Editing a minibinder against a streptococcal peptidase C26 domain

A leucine at the very end of the target chain marks one edge of the binding site, which runs across a beta strand and the helices beside it. The target is a peptidase C26 domain protein from Streptococcus, possibly one domain of a longer chain, and the binder is an 88-residue minibinder. Every structure and every effect on binding described here is computed, not measured.

Target sequence: MRQNKPILAICRGVQLVNVAFGGTLNQEIEGHWQGLPFGTSHSIETVDGSVVSKLFGKESQVNSVHRQSIKDLAPNFRVTAVDPRDQTVEAIESIDEHRIIGLQWHPEFLVNEEDGNLELFEYLLNEL

Starting design: GDDDRTRLLFILDSAFILLVRRGDRIRIFSAPVDDPKSVERVMRIIKAFLEDDDEAIEALLSDVGESGEAAAVIRLLIELLRRADRRR

Backbone model:
């Protein structure tokens, strides 16, 4: 029943996807703006069994350049990573037949950091 | 037949990027996301993408010009597609 049509939403993209499916946002948060997206500024803790956990392990370092965050998650998603400092949602994935993955950080600027960011893009492309 | 329905959609800060595989070729399309209608456009592109509605996809991509904001992601995707092509 699953279709081979993955969707990856990044940073503001994951916020827009959440709202599009009926969720809400925290409008002004602190501690998630490092300036330029190069290098990392905080950790994430991932949920076992998620795509993010398979690619990034239980814990990883990510960048952060956002002032909003997911508040109420739309019902067709589950949280798959958080910032353990303040529980900010950092990754989601759909719980239905769709293949939607959303990341609150910018993996495209971390693909040389020897972690799961490059592997994420390879994973998505190999599903083609 | 044309069973080349494998597609990948990226939703970024201010752009969509769509990859479509047809046979052994992949094409990359992109369009900007304008802020006042961003949620509506995300809903419409996701529905069109999931329903394989090629006409709706083309309409959404042709409503706006191509954005330069997606360039870093597009360059990365091209490089990775080069690597993933494991021909001998």
């Amino acid at each position: 029943m699953r279709q081979n049509k993955p969707i990856l939403a990044i940073c503001r993209g994951v916020q827009l996807v959440n709202v599009a499916f009926g969720g809400t946002l925290n409008q002004e948060i602190e501690g998630h703006w490092q300036g330029l997206p190069f290098g990392t500024s905080h950790s994430i803790e991932t949920v076992d069994g998620s795509v993010v956990s398979k690619l990034f392990g239980k814990e990883s370092q990510v960048n952060s350049v956002h002032r909003q965050s997911i508040k109420d998650l739309a019902p067709n998603f589950r949280v798959t990573a958080v910032d353990p400092r303040d529980q900010t949602v950092e990754a989601i994935e759909s719980i239905d037949e769709h293949r939607i993955i959303g990341l609150q950080w910018h993996p495209e600027f971390l693909v040389n950091e020897e972690d799961g960011n490059l592997e994420l893009f390879e994973y998505l492309l190999n599903e083609l | 037949g044309d069973d080349d329905r494998t597609r990948l959609l990226f939703i970024l800060d201010s752009a969509f990027i769509l990859l479509v595989r047809r046979g052994d070729r992949i094409r990359i399309f992109s369009a900007p996301v304008d802020d006042p209608k961003s949620v509506e456009r995300v809903m419409r592109i996701i529905k069109a993408f999931l329903e394989d509605d090629d006409e709706a996809i083309e309409a959404l991509l042709s409503d706006v010009g191509e954005s330069g904001e997606a360039a870093a992601v597009i360059r990365l995707l091209i490089e990775l597609l080069r690597r993933a092509d494991r021909r001998r």

At the start, the binder's first strand pairs with the target strand, with backbone hydrogen bonds from binder L9 and I11 to target P6, L8 and I10. Binder helix 1 covers target L16 through F21 on one side, and helix 3 lies against target F121 and L125 on the other. Each trial edits the working design, meaning the best so far, and is compared with it.

Trial 1 makes L8→F and I46→K. Binder L8, in the first strand, touches target P6 and L124, and I46, in helix 1, rests on target I7, V17 and F21. The thing to know about this pair is that it weakens the predicted interaction. The model cannot place the binder reliably, so there are no new contacts to read. Burying a lysine among hydrophobic groups is a plausible cause, though neither edit is isolated. Both are dropped.

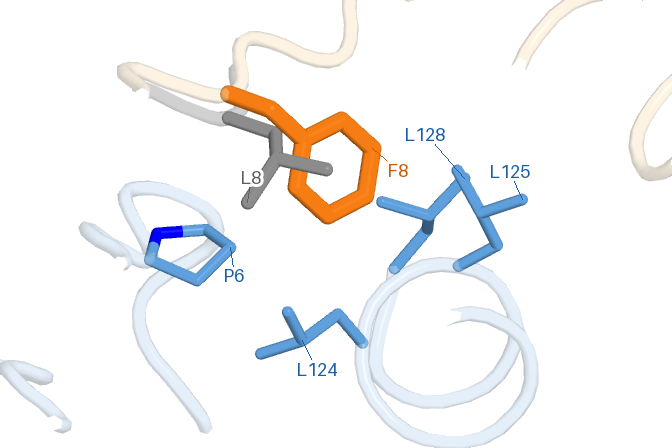
L8→F with target P6, L124, L125 and L128, showing the old side chain in gray, the new in orange and target residues in blue. These views use one predicted model apiece and draw its polar contacts as dashes; the discussion ignores those that don't recur across predictions.

Trial 2 makes I11→L and F49→D. Binder I11 joins the strand pairing and touches target I7, A9, G13 and V17, while F49, in helix 1, covers target K5, P6 and I7. With these edits, predicted binding weakens, and they are discarded. No dependable binding position emerges. A small, charged aspartate probably cannot replace the ring's nonpolar surface, and the leucine may also contribute.

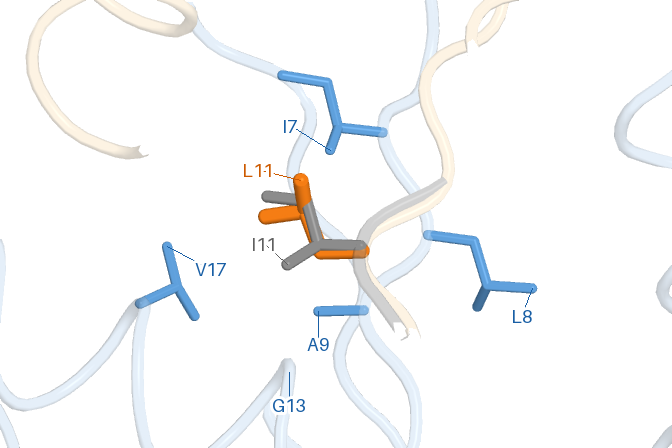
I11→L with target I7, L8, A9, G13 and V17.

Trial 3 makes R21→K and L80→F. Binder R21, in strand 2, touches target L128, and L80, in helix 3, sits among target L118, F121, E122 and L125. Applied to this binder, the pair is predicted to be about neutral. F80 keeps the same neighbours, while K21 loses steady contact with the target. The ring seems to fit without reaching anything new. Neither edit is kept.

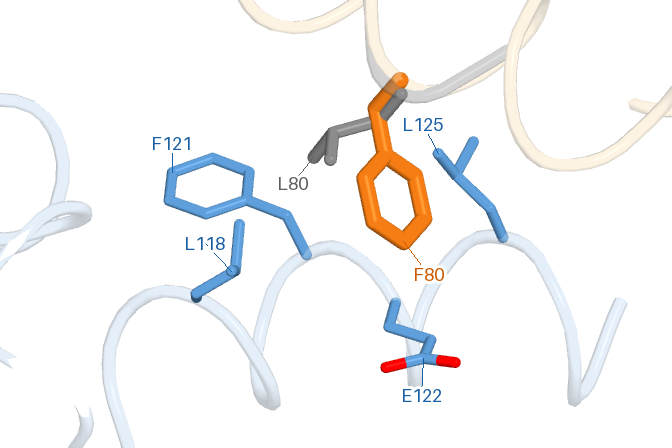
L80→F with target L118, F121, E122 and L125.

Trial 4 makes E51→P at the end of helix 1, where the glutamate only grazes target K5. The comment on this edit: seems not to matter for predicted binding. Proline grazes the same lysine, and is probably tolerated because the helix is already ending. The working design stands.

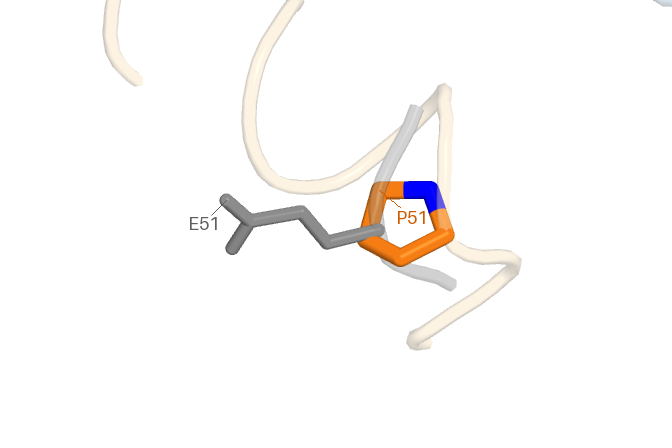
E51→P, with no target residue near enough to draw.

Trial 5 makes L81→F in helix 3, where the leucine touches target L125. All told, the variant is predicted to bind much as before. F81 has no stable contact, while binder L8 picks up target L128, so a small loss and gain may cancel. The edit is left out.

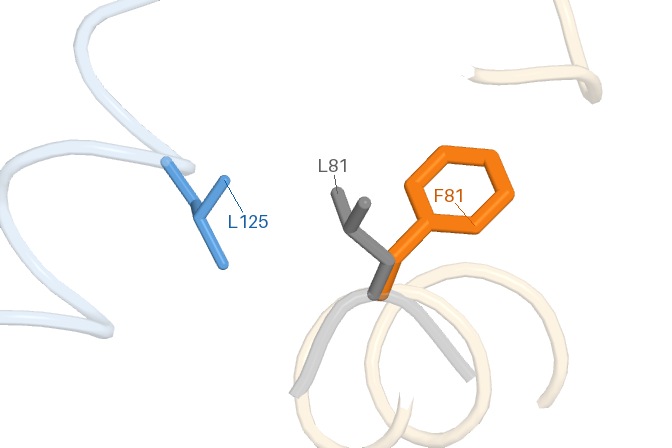
L81→F with target L125.

Trial 6 makes M43→R in helix 1, where the methionine rests on target A20. Next to the working design, the variant is predicted to bind better. R43 still lies against that alanine and adds a hydrogen bond to its backbone. Arginine likely suits the spot because its long stem preserves the packing while its tip reaches a helix end, where carbonyls often lack partners. The edit is carried forward.

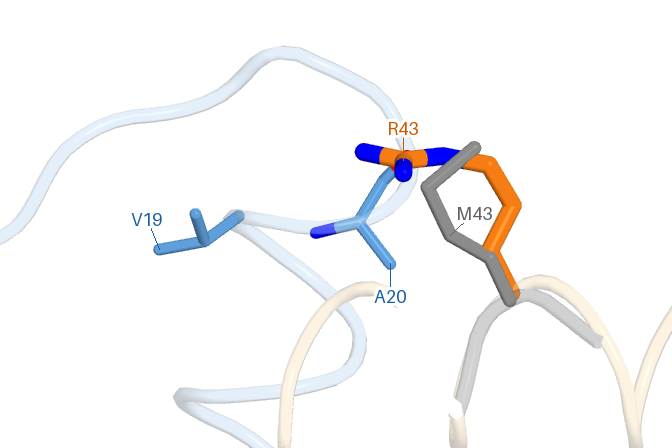
M43→R with target V19 and A20.

Trial 7 makes V39→L and I46→M, both in helix 1. V39 touches target V19 and A20, and I46 touches target I7, V17 and F21. The thing to know is that the pair leaves the predicted interaction about where it was. Both new side chains keep those partners, suggesting that this face accepts some variety in hydrophobic shape. Neither is adopted.

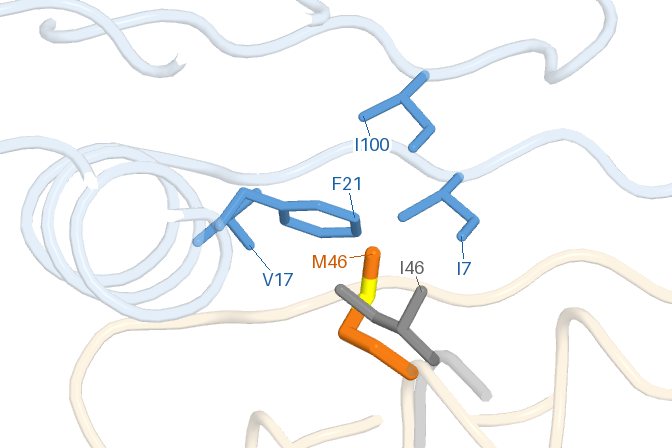
I46→M with target I7, V17, F21 and I100.

Trial 8 makes L8→F and F10→L, swapping side chains along the first strand. Binder L8 touches target P6 and L124, and F10 touches target L8 and F121. With the swap, predicted binding holds steady. F8 additionally reaches target L8, L125 and L128, but L10 loses target F121, so the changes may offset each other. The tolerance of F8 here points toward the lysine as the trouble in trial 1. The swap is not kept.

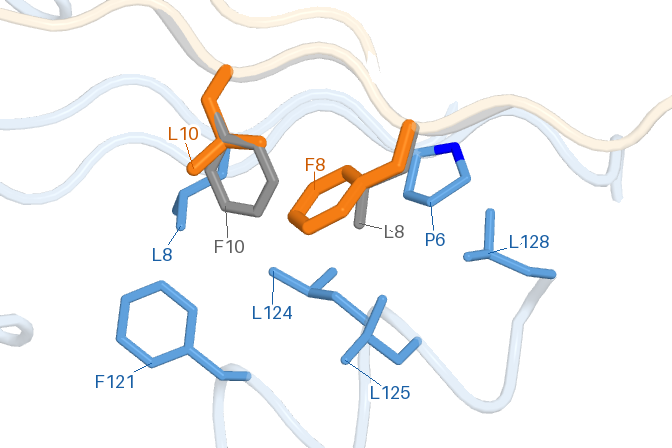
L8→F and F10→L with target P6, L8, F121, L124, L125 and L128.

Trial 9 makes R7→F and L12→Q, at opposite ends of the first strand. The backbone of R7 bonds to that of target N4, and L12 leans on target I10. Applied to this binder, the pair is predicted to be detrimental and is dropped. F7 touches target K5 but loses the backbone bond, Q12 only brushes target I10, G13, H106 and E108, and binder I11 loses target I7 and V17. The strand may be loosening at both ends.

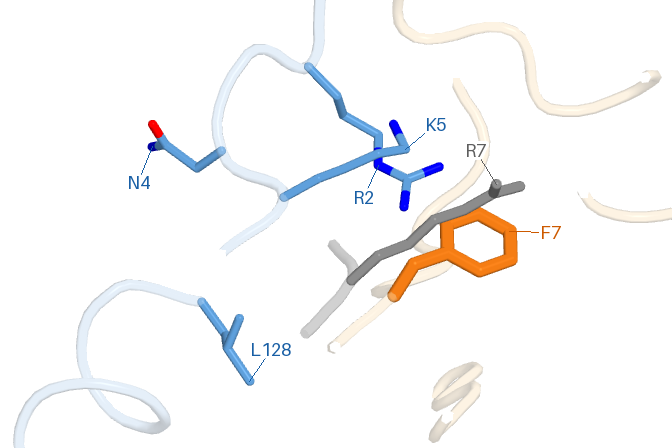
R7→F with target R2, N4, K5 and L128.

Trial 10 makes L8→I and L12→T. Binder L8 touches target P6 and L124, and L12 touches target I10. The comment on this pair: seems to help predicted binding. I8 adds target L125. T12 only skims target I10 and G13, but its neighbour D13 gains contact with target C11 and a hydrogen bond to target H106, while binder R7 and I11 lose some contacts. Beta-branched residues favor extended backbones, which may help here, though the credit cannot be divided. Both edits join the working design.

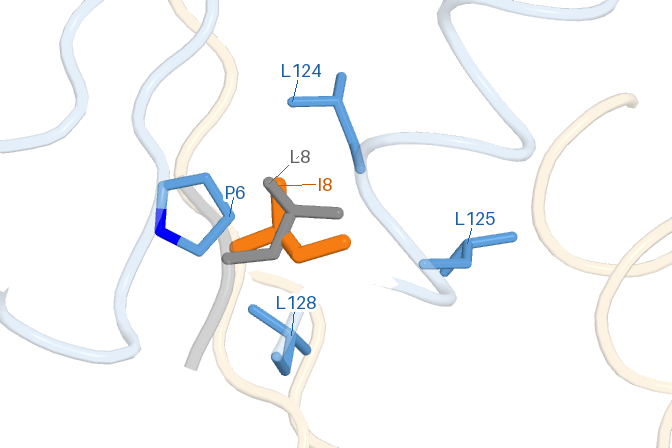
L8→I with target P6, L124, L125 and L128.

Trial 11 makes T6→S and E69→S, both in loops. T6 touches target L128, and E69 has no lasting target contact. All told, the variant is predicted to bind more strongly, and both edits are kept. The serines' own contacts do not explain this, since they match the old ones. The binder shifts, however: I11 regains target I7, L19 reaches target L125, and R21 bonds to the backbone of target L128, at the cost of a few other contacts. The gain probably comes from this reseating. Helix 3 also sits differently than at the start, with V73 on target L125 and L81 on target F121.

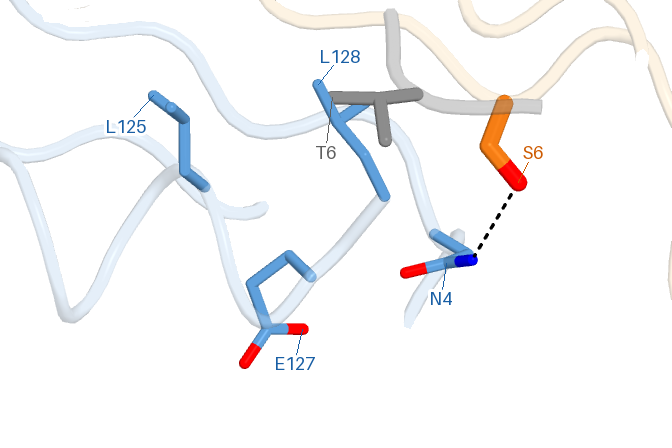
T6→S with target N4, L125, E127 and L128.

Trial 12 makes D35→R in the loop before helix 1. D35 forms a salt bridge with target R12 in the starting design but has no steady partner in the working design. Next to the working design, the variant is predicted to bind worse and is dropped. R35 finds no partner either, and binder L19 and V73 lose target L125. Repulsion from target R12 is possible, but no direct contact explains the result.

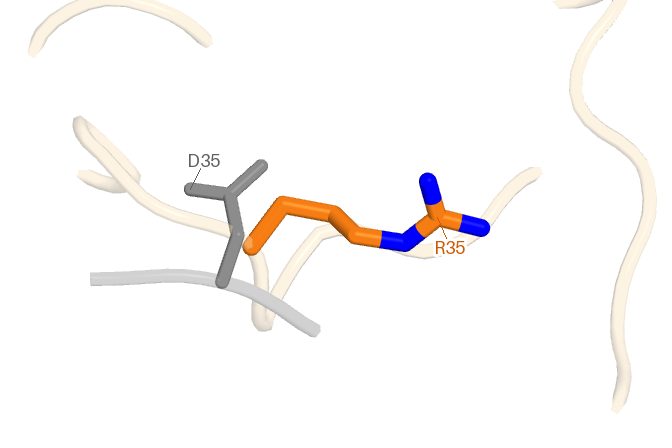
D35→R, with no target residue within drawing range.

Trial 13 makes L19→T and S38→A. Binder L19, in strand 2, lies against target L125 and L128, and S38, in helix 1, just reaches target L16. The thing to know is that this pair greatly weakens the predicted interaction. A38 settles on target L16, but T19 keeps only a glancing contact with target L128. The binder shifts, and R21 loses its bond to that terminal residue. A shorter, polar side chain probably covers these leucines poorly, although the edits are not separated. Both are discarded.

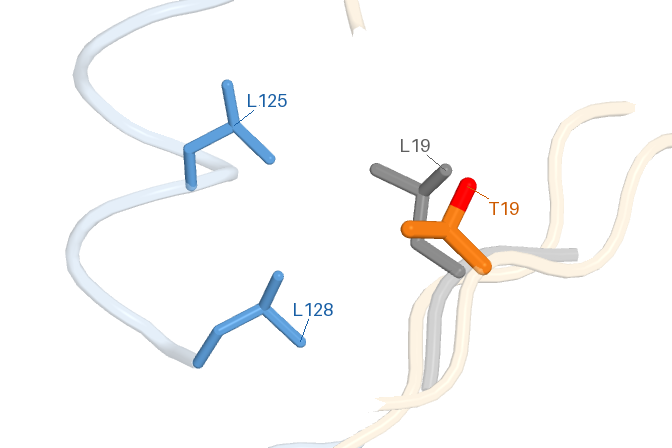
L19→T with target L125 and L128.

Trial 14 makes F10→Y and I11→L in the first strand. F10 touches target L8, F121 and L124, and I11 touches target I7 and A9. With these edits, predicted binding weakens sharply. L11 keeps its contacts and backbone bonds, but Y10 loses target L124, and the binder shifts and gives up contacts with target L125 and L128. A hydroxyl in a nonpolar pocket, the loss of beta branching, or both could be responsible. Neither edit is kept.

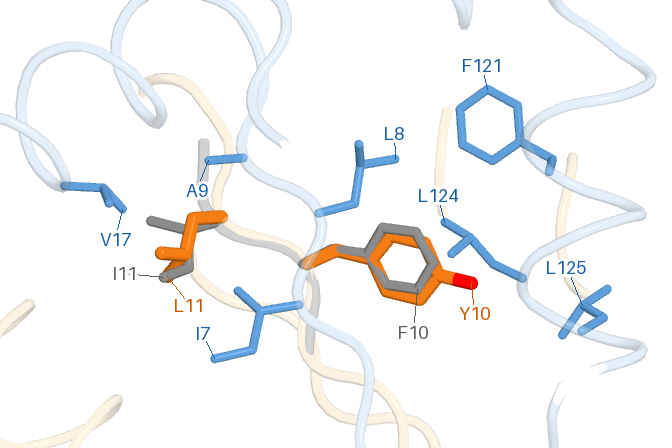
I11→L and F10→Y with target I7, L8, A9, V17, F121, L124 and L125.

Trial 15 makes V42→Y and R82→W. V42, in helix 1, sits on target L16 and V17. R82, in helix 3, lies along target E108 and F109 and bonds to the glutamate's backbone. Applied to this binder, the pair is predicted to be strongly detrimental and is dropped. Y42 retains only target L16, and W82 makes no consistent contact. Tyrosine may be too bulky for the valine's space, and tryptophan seems unable to replace arginine's flexible reach.

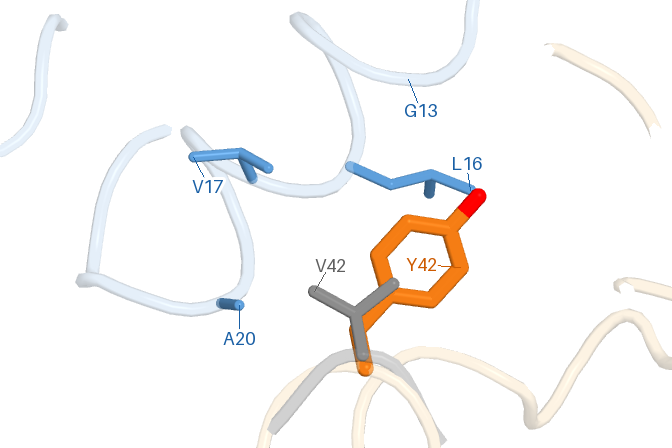
V42→Y with target G13, L16, V17 and A20.

Trial 16 makes I8→V and L81→R. Binder I8 now touches target P6, L124, L125 and L128, and L81 touches target I10, E108 and F121. The comment on this pair: seems to make little difference to modelled binding. V8 keeps the same partners, while R81 bonds to target H106 and rests on target F109. These new contacts may repay the lost packing. The working design is unchanged.

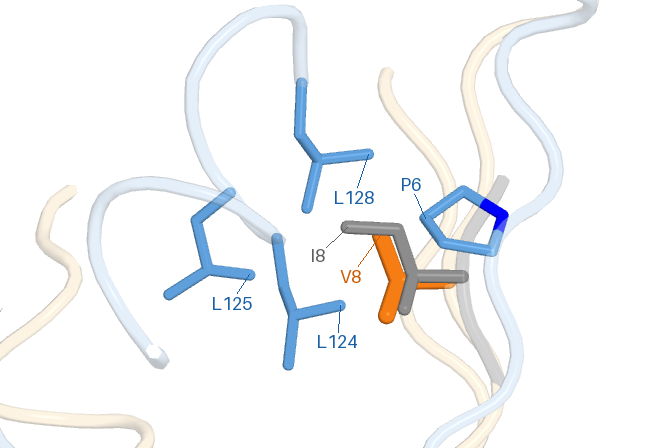
I8→V with target P6, L124, L125 and L128.

Trial 17 makes T12→L and D85→A. Binder T12 lightly touches target I10, G13 and L16, and D85, in helix 3, holds its negative charge near target E108. All told, the variant is expected to bind about the same and is not adopted. L12 returns to target I10, and A85 meets target F109. Better packing and the removal of a like charge both look favorable, so the contacts do not explain the flat result.

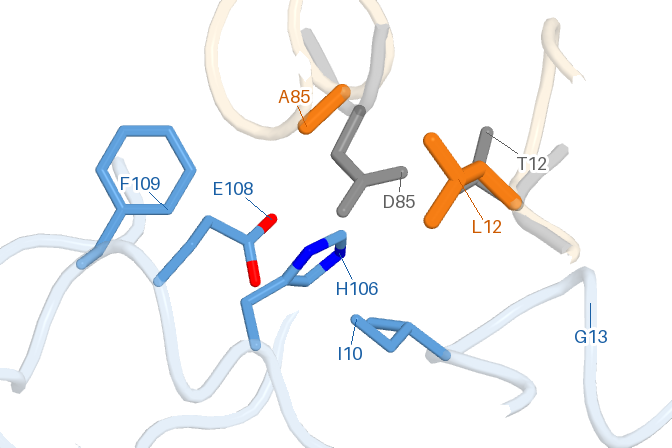
D85→A and T12→L with target I10, G13, H106, E108 and F109.

Trial 18 makes L50→W in helix 1, where the leucine touches target H98 and its backbone bonds to target K5. Next to the working design, the variant is predicted to bind about equally well. W50 keeps those contacts and spreads onto target I7, F21 and I100. There appears to be room for a large ring here, but little to gain from it. The leucine stays.

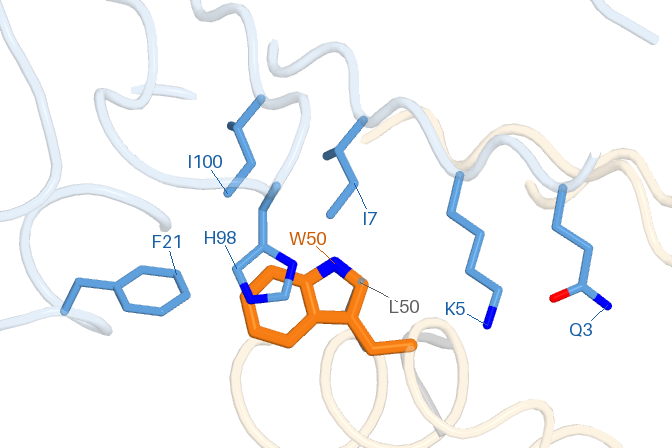
L50→W with target Q3, K5, I7, F21, H98 and I100.

Trial 19 makes I8→V and I26→G. Binder I8 touches target P6, L124, L125 and L128, and I26, in strand 3, also touches target L128. The thing to know is that this pair severely weakens the predicted interaction. The binder shifts, V8 keeps only target P6 and L124, and neither G26 nor R21 holds target L128. Since V8 is tolerated in trial 16, glycine is the likelier cause: it removes a hydrophobic side chain and may loosen the binder's sheet. Both edits are dropped.

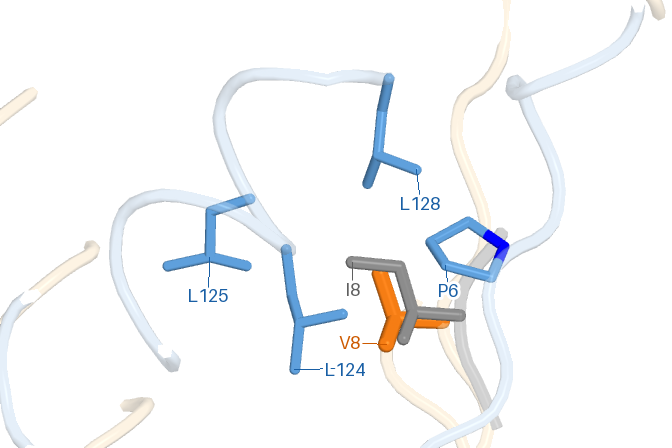
I8→V beside target P6, L124, L125 and L128.

The best design overall is the one from trial 11, carrying T6→S, L8→I, L12→T, M43→R and E69→S. It is predicted to bind far better than the start, and its interface is modelled with confidence.

Final design: GDDDRSRILFITDSAFILLVRRGDRIRIFSAPVDDPKSVERVRRIIKAFLEDDDEAIEALLSDVGESGSAAAVIRLLIELLRRADRRR

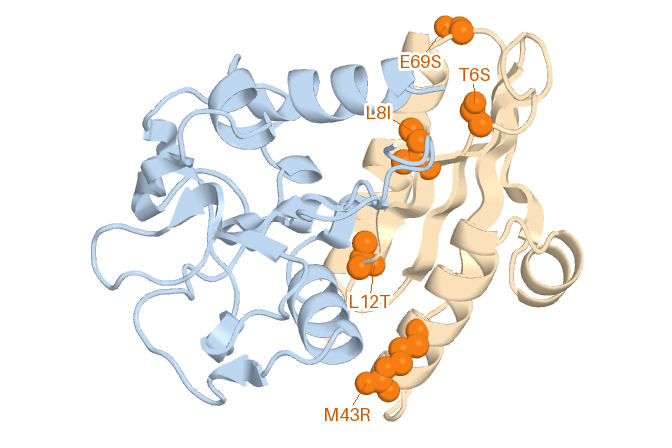
The whole final complex, with the target in pale blue, the binder in pale orange and side chains that differ from the start as orange spheres.

The predictions favor a binder that pairs with the target's strand through the backbone of positions 9 and 11, with hydrophobic side chains along that stretch. Binder I8, F10 and I11 are the best combination seen, with some latitude at position 8. They also favor close cover of target L125 and L128 by binder I8, L19, I26 and V73, with R21 bonding to the terminal backbone. Every large predicted loss comes with less contact in this corner, although trial 16 shows that some can be spared.

In binder helix 1, the predictions favor aliphatic residues at 39, 42 and 46, the phenylalanine at 49, and arginine at 43, the only improvement traced to a single edit. In helix 3 they favor a mostly nonpolar face toward target F121 and L125, with R82 reaching the backbone of target E108. Larger rings at binder 50, 80 or 81 bring no predicted gain. The edit to avoid on its own evidence is arginine at 35. Paired edits also argue against charges at 46 or 49, small or polar residues at 19 or 26, phenylalanine at 7, tyrosine at 10, leucine at 11, glutamine at 12, and bulky aromatics at 42 or 82.